# Minibinder design against a Bacteroidota DUF2141 domain-containing protein

The target was a DUF2141 domain-containing protein from Bacteroidota, possibly a single domain of it.

Target sequence: MKTIKGILTVTFLIFMLNVSAQQVEGELTINNDQRTYLKIGDIKGESNVINLFNAFREGDYEIKFNFGGKYPPQQKPEFSFFRFKTTVKHNGKTIKTIVREPMPYIPGDMFLPAEAFDFVHILSTYKQEGMAYMENTGKMPNGDYEIVLEAIPVKTEGRISKGIIMFNIK

Starting binder sequence: SLEELEEQLEELQEALRIFQKFYKDVLEDIEEGLEEAEDDPRRRRKLRRRRRRAEKQRDLITEYFEARIEELEEAIEEERRRQ

Folding the sequences together gives this model.
């Protein structure tokens, strides 16, 4: 049995678009052209810190990958492997960097939840002078936070750009 | 070539396994969130919506890869009959 690839591809894109029609508070796009930013702003007060982290876990902020129609190259493969790299910085200092094992990417808009990038876990275990983020209390070291997200190609051509989530805890 | 087809099949099967593991982890994280939100109906509604979306995405991607795997298995069987 032979299925026309064009028809199957169009059906998949239609389903992905329908699934991605969820209303969100903000979106970060990671592409192959330029660095992009999601600037959340100043978070003041423990309850607002809790609200921020709940928003990450509830999908109020979406992370989208779209490398244009030219990545991976048109010929092969119909998907590409990427390693997702998450770097969390506090006041310019790298707290931790995690690079996941290769994960497939299907060309087009690919939406991933924030949980896919480990930064909630990194932040929840981060300690500065004995103080760590505590999701149930909203306690978190003050300062500027940057979450740097990258998709690193494996065995394919192309380049990556960074998506950066920024917020400040006061 | 048969070797090429078999290599492509292995890559598809590995990609499917990775997607399934990824969504299993996502769904587990959502369940943890639901446990933390036992007394917050608004958060629970958002988390249940996110769970449904993740389950739908998992199922659609699984169907995509399973269809490609079936096509490749048919091509491999045809190529083997020529040998």
């Amino acid at each position: 049995m032979k299925t026309i690839k064009g028809i199957l591809t169009v059906t998949f894109l239609i389903f992905m678009l329908n699934v991605s029609a969820q209303q969100v508070e903000g979106e970060l796009t990671i592409n192959n052209d330029q660095r992009t930013y999601l600037k959340i702003g100043d978070i003041k007060g423990e309850s607002n810190v809790i609200n921020l982290f709940n928003a990450f876990r509830e999908g109020d902020y979406e992370i989208k990958f779209n490398f244009g129609g030219k990545y991976p190259p048109q010929q092969k493969p119909e998907f590409s492997f990427f390693r997702f790299k998450t770097t969390v910085k506090h006041n310019g200092k790298t707290i931790k960097t995690i690079v996941r094992e290769p994960m497939p990417y299907i060309p087009g808009d690919m939406f991933l939840p924030a949980e896919a990038f480990d930064f909630v876990h990194i932040l929840s275990t981060y300690k500065q002078e004995g103080m760590a983020y505590m999701e149930n209390t909203g306690k978190m070291p003050n300062g500027d936070y940057e979450i740097v997200l990258e998709a690193i190609p494996v065995k394919t051509e192309g380049r990556i750009s960074k998506g950066i989530i920024m917020f400040n805890i006061k | 070539s048969l070797e090429e087809l078999e290599e492509q099949l292995e890559e598809l099967q590995e990609a499917l396994r990775i997607f399934q593991k990824f969504y299993k982890d996502v769904l587990e994280d959502i369940e943890e969130g639901l446990e933390e939100a036992e007394d917050d109906p608004r958060r629970r509604r958002k988390l249940r919506r996110r769970r449904r979306r993740a389950e739908k995405q998992r199922d659609l991607i699984t169907e995509y890869f399973e269809a490609r795997i079936e096509e490749l298995e048919e091509a491999i069987e045809e190529e083997r009959r020529r040998q």

All structures and binding outcomes described here were computed by a predictive model, and none was measured.

## Trial 1: R50Y

R50Y, in the binder's second helix, made the design far more likely to bind than the starting sequence, by the model. The arginine had lain against target R57, E58 and G59 and formed a salt bridge with E115. In a shifted pose, the tyrosine packed against target F56, R57, F111 and P113 and hydrogen-bonded to E115 and the backbone of A114. An aromatic ring probably suited this largely nonpolar patch better than a flexible, charged chain. The variant became the current lead.

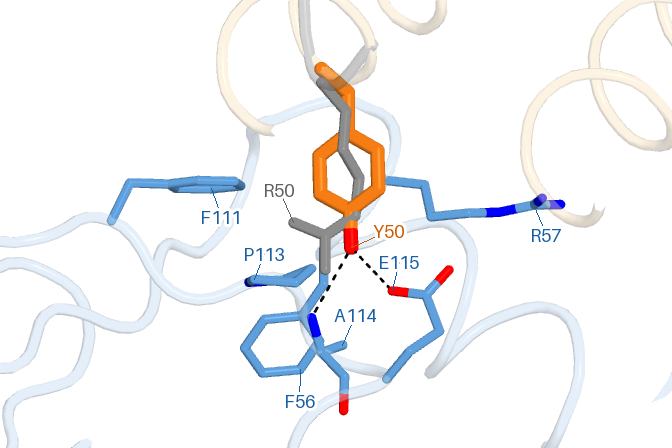
R50Y beside target F56, R57, F111, P113, A114 and E115, with the old side chain in gray (overlaid on the new pose), the new one in orange and target residues in blue. Here and below, any dashes link polar atoms that lie close in one sampled model; a bond that most other predictions lack is treated as absent in the text.

## Trial 2: A15H

With A15H in the first helix, the model judged the binder much less likely to bind than the current lead. The alanine's methyl group had rested against F81, on a target strand. The variant could not be placed with confidence, so its contacts were unknown, but a polar ring may have been too large for the space.

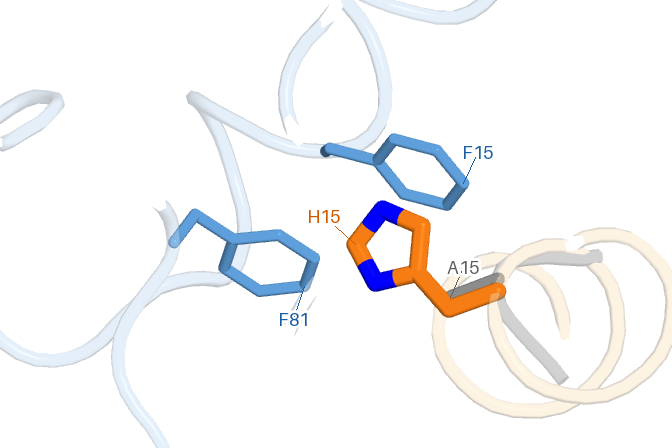
A15H overlaid on the earlier pose, near target F15 and F81.

## Trial 3: A15K

A15K also left the design far less likely to bind than the current lead, according to the model. No reliable pose emerged. Lysine would have put a long, charged side chain where alanine met target F81, plausibly crowding a close nonpolar contact.

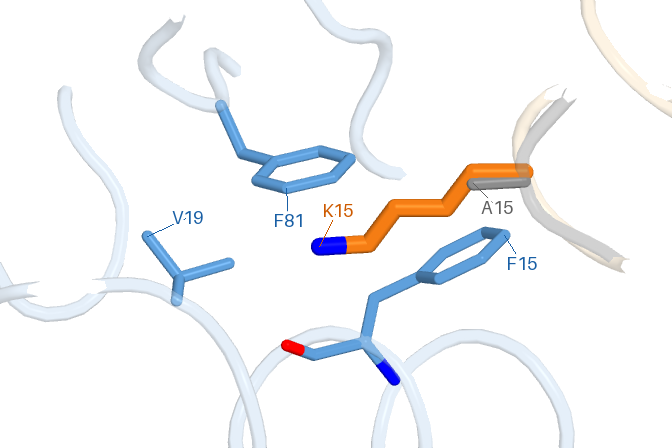
A15K overlaid on the earlier pose, near target F15, V19 and F81.

## Trial 4: I61V

Shortening a second-helix side chain with I61V made predicted binding less likely than for the current lead. Isoleucine had touched target Y105 and I106, whereas valine, one carbon smaller, reached only I106. That change alone did not establish the cause of the decline.

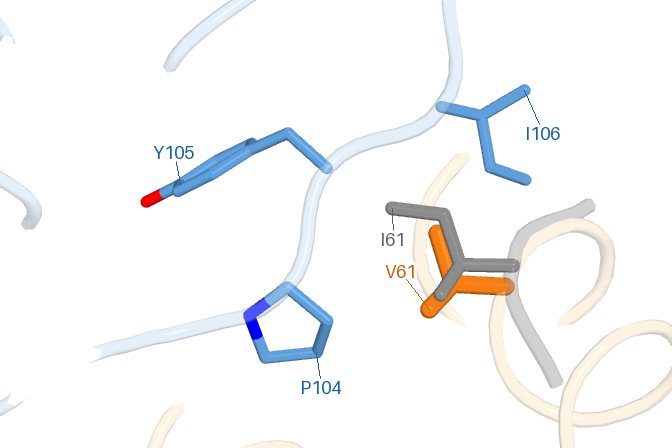
I61V with target P104, Y105 and I106.

## Trial 5: A15I

The model rated A15I far less likely to bind than the current lead, and found no dependable pose. Isoleucine is nonpolar and should have been chemically compatible with target F81, yet it fared like histidine and lysine. All were larger than alanine, suggesting that binder position 15 was limited mainly by space.

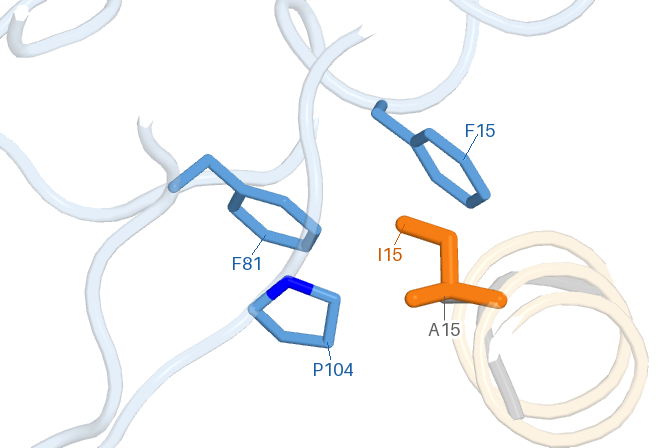
A15I overlaid on the earlier pose, near target F15, F81 and P104.

## Trial 6: Y50W

Y50W sharply reduced the modelled likelihood of binding relative to the current lead. Tyrosine had fitted among target F56, R57, F111 and P113, with hydrogen bonds to A114 and E115, but the tryptophan variant had no trustworthy pose. Its wider, fused ring system may have exceeded the room available.

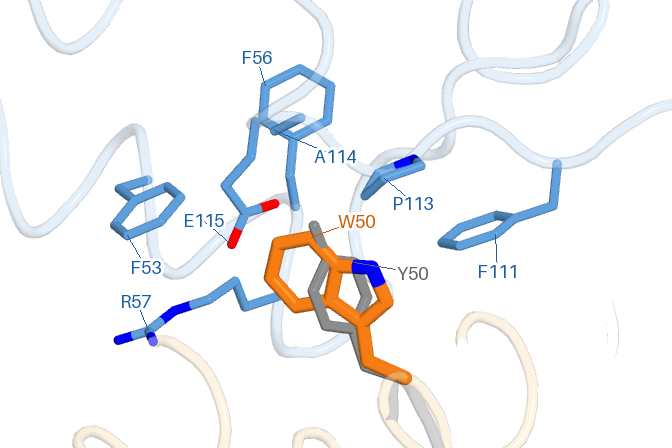
Y50W overlaid on the earlier pose, among target F53, F56, R57, F111, P113, A114 and E115.

## Trial 7: F65A

F65A, in the second helix, was more likely to bind than the current lead, by the model. Phenylalanine had packed against target F79 and P104, and alanine kept only the contact with the loop residue F79. Elsewhere, binder L12 gained contact with target F81, and binder E7 and E11 formed salt bridges with target K155. Removing the bulky ring may have let the first helix settle against the target. The edit was kept, making R50Y/F65A the current lead.

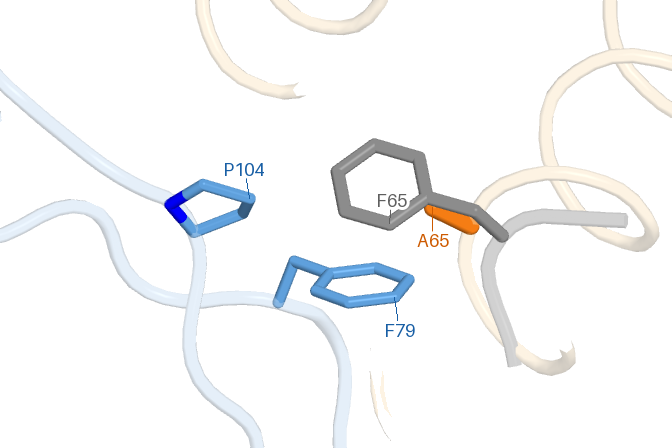
F65A with target F79 and P104.

## Trial 8: F22Y

Adding a hydroxyl through F22Y made the design less likely to bind than the current lead, in the model's estimate. This first-helix phenylalanine had contacted target R100, M103, P113, E115 and A116. Tyrosine gained a hydrogen bond to the backbone of A116 but lost P113. The new bond apparently did not repay the altered packing or the cost of taking a polar group out of water.

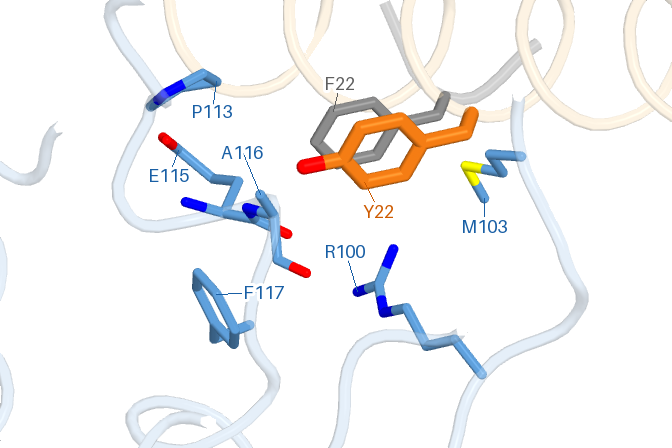
F22Y with target R100, M103, P113, E115, A116 and F117.

## Trial 9: Y50E

Y50E was predicted to be less likely to bind than the current lead. Glutamate lost the tyrosine's packing and hydrogen bonds and sat near target E62, a like charge. Lost packing and repulsion probably both contributed, and new contacts elsewhere, including a salt bridge from binder K46 to target D60, did not compensate.

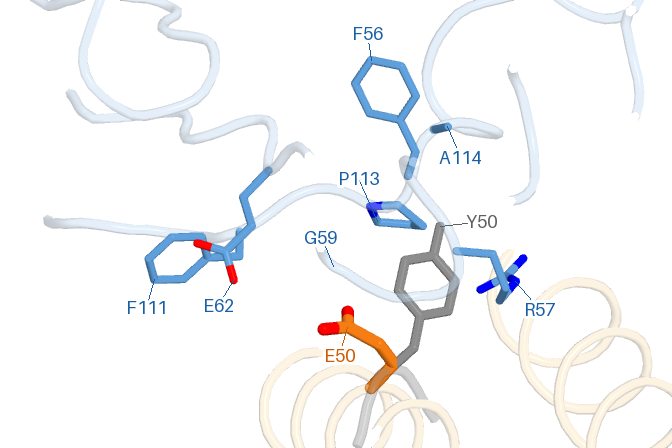
Y50E with target F56, R57, G59, E62, F111, P113 and A114.

## Trial 10: Y50F

After Y50F, the model found the binder about as likely to bind as the current lead, which stayed in place. Phenylalanine still packed against target R57, F111 and P113, but lost F56 and the hydrogen bonds to A114 and E115. This suggested that the ring mattered more than the hydroxyl, although new salt bridges from binder E36 and K46 to target R57 and D60, respectively, may have masked a loss.

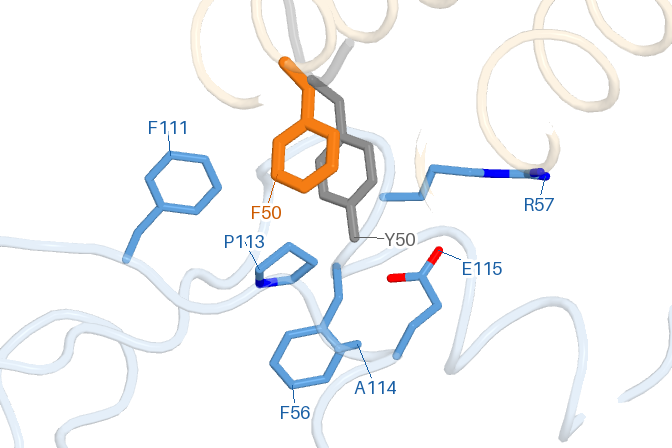
Y50F with target F56, R57, F111, P113, A114 and E115.

## Trial 11: I18V

I18V, in the first helix, left the predicted likelihood of binding essentially level with the current lead and was not kept. Valine touched target E101 and M103 just as isoleucine had, so the extra carbon appeared dispensable.

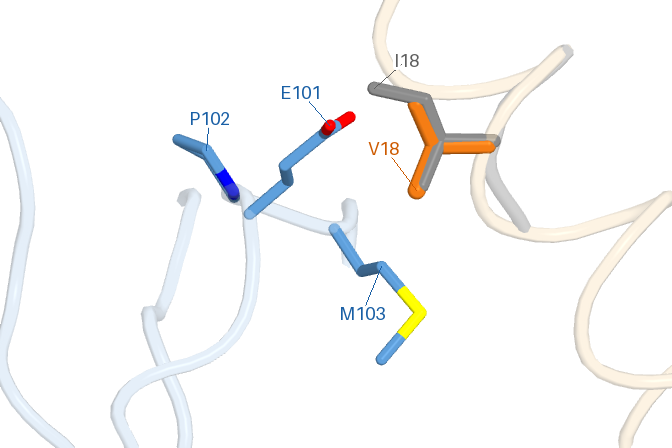
I18V near target E101, P102 and M103, with the old binder overlaid on the new pose.

## Trial 12: K46Q

The K46Q variant was, by the model, no more or less likely to bind than the current lead, which was retained. The second-helix lysine had packed against E58 on a target helix. Glutamine preserved that contact and added a hydrogen bond to the E58 backbone, suggesting that a positive charge was not essential here.

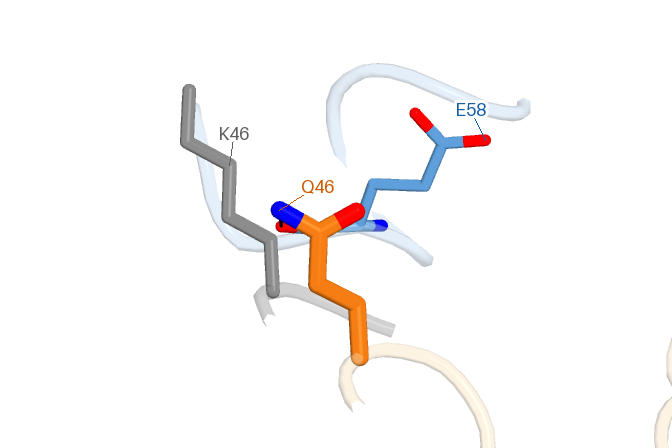
K46Q with target E58.

## Trial 13: I61T

I61T made little difference to the modelled chance of binding, and the current lead stood. Isoleucine had contacted target P104, Y105 and I106, while threonine kept only P104. The contacts did not explain why threonine was tolerated when the similarly sized valine was not, though valine had been tried before F65A was introduced.

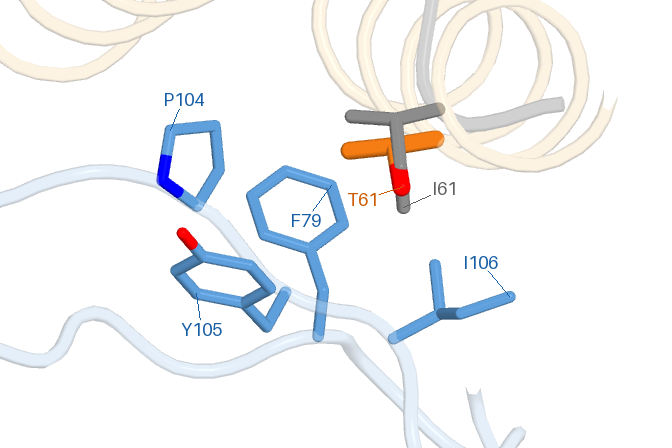
I61T with target F79, P104, Y105 and I106.

## Trial 14: Q57M

With Q57M in the second helix, binding was predicted to be about as likely as for the current lead, so the edit was not adopted. Glutamine had lain against target M110, and methionine also reached the neighboring strand residue F111. The added nonpolar contact brought no evident benefit.

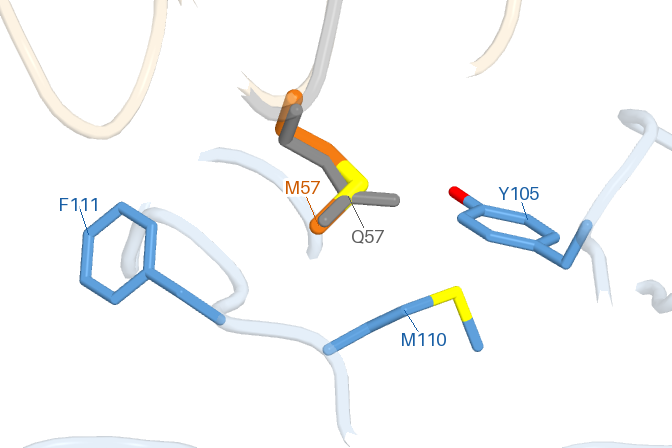
Q57M with target Y105, M110 and F111.

## Trial 15: L12E

L12E made the binder far less likely to bind than the current lead, as the model saw it. The first-helix leucine had packed against target F81, and the glutamate variant yielded no credible pose. A carboxylate was probably a poor substitute beside that aromatic ring, where it would shed water without an obvious charged partner.

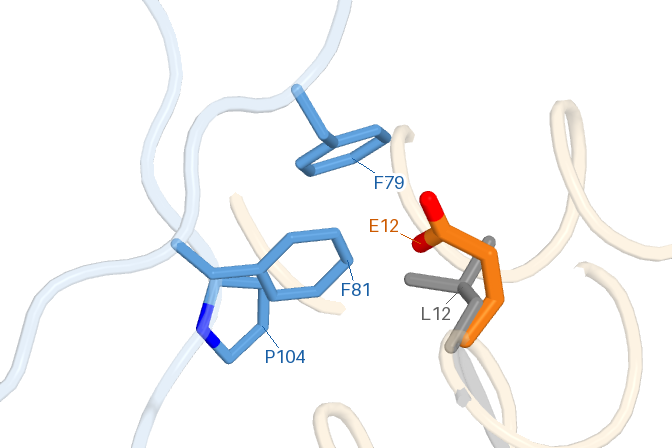
L12E overlaid on the earlier pose, near target F79, F81 and P104.

## Trial 16: Y50H

By the model, Y50H was less likely to bind than the current lead. Histidine kept contact with target R57 and F111 but lost F56, P113 and the tyrosine's hydrogen bonds. Phenylalanine had held on to P113 and been tolerated, so the smaller, more polar ring probably filled this patch less well.

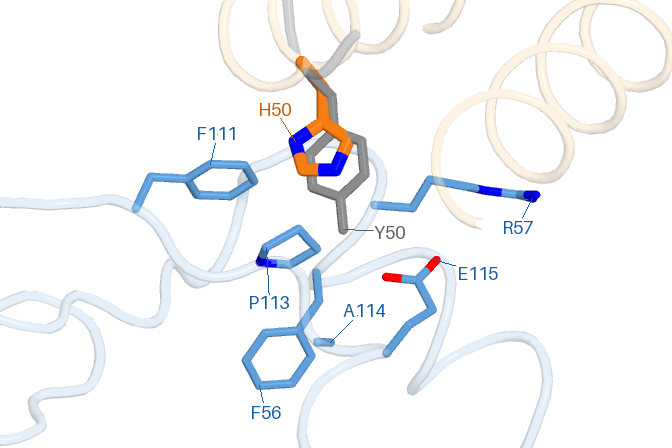
Y50H with target F56, R57, F111, P113, A114 and E115.

## Trial 17: R53Y

R53Y left the design much less likely to bind than the current lead in the prediction. The second-helix arginine had packed against target E62 and F111 and formed a salt bridge with E62. Tyrosine made no consistent target contact, and binder Y50 also lost its contact with target F56. Arginine's reach and positive charge appeared to help hold this region in place.

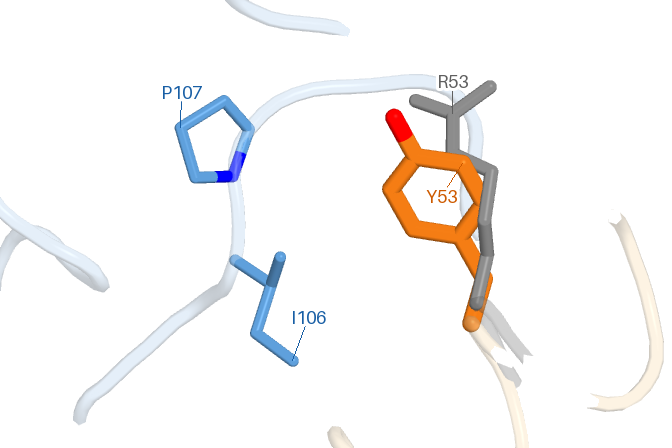
R53Y near target I106 and P107, with the old binder overlaid on the new pose.

## What the predictions favor

The best design overall was R50Y/F65A. It had a confidently predicted interface and was far more likely to bind than the starting design, by the model.

Final binder sequence: SLEELEEQLEELQEALRIFQKFYKDVLEDIEEGLEEAEDDPRRRRKLRRYRRRAEKQRDLITEYAEARIEELEEAIEEERRRQ

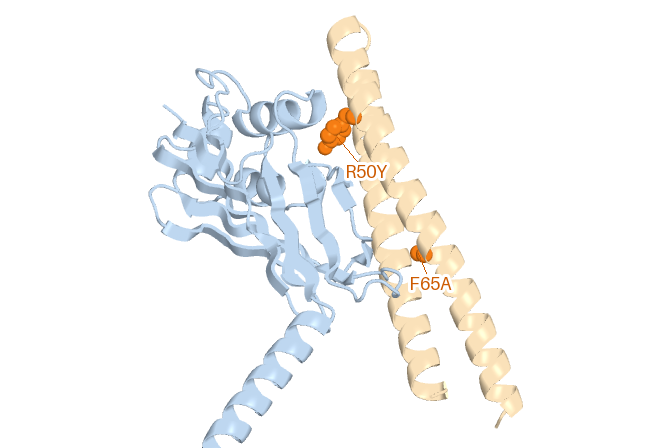
The final complex, with the target in pale blue, the binder in pale orange and the side chains changed from the start as orange spheres.

On the binder's second helix, the predictions favored tyrosine or phenylalanine at position 50, against target R57, F111 and P113. Arginine, glutamate, histidine and tryptophan all did worse there. Position 53 favored arginine, paired with target E62, over tyrosine, and position 65 favored alanine over phenylalanine beside target F79.

On the first helix, target F81 was best met by the nonpolar L12 and the small A15 of the binder. Binder position 22 favored phenylalanine over tyrosine against target M103 and P113. Binder F19 also packed along target M103, P104 and Y105, though it was never varied. Binder positions 18, 46 and 57 tolerated the substitutions tried, and position 61 gave mixed results.

Overall, the model favored well-fitted nonpolar side chains supported by complementary charges, and an extra hydrogen bond or contact did not by itself improve a design. The main things to avoid in the binder were added bulk at position 15, an oversized ring at 50, negative charge at 12 or 50, and loss of the arginine at 53.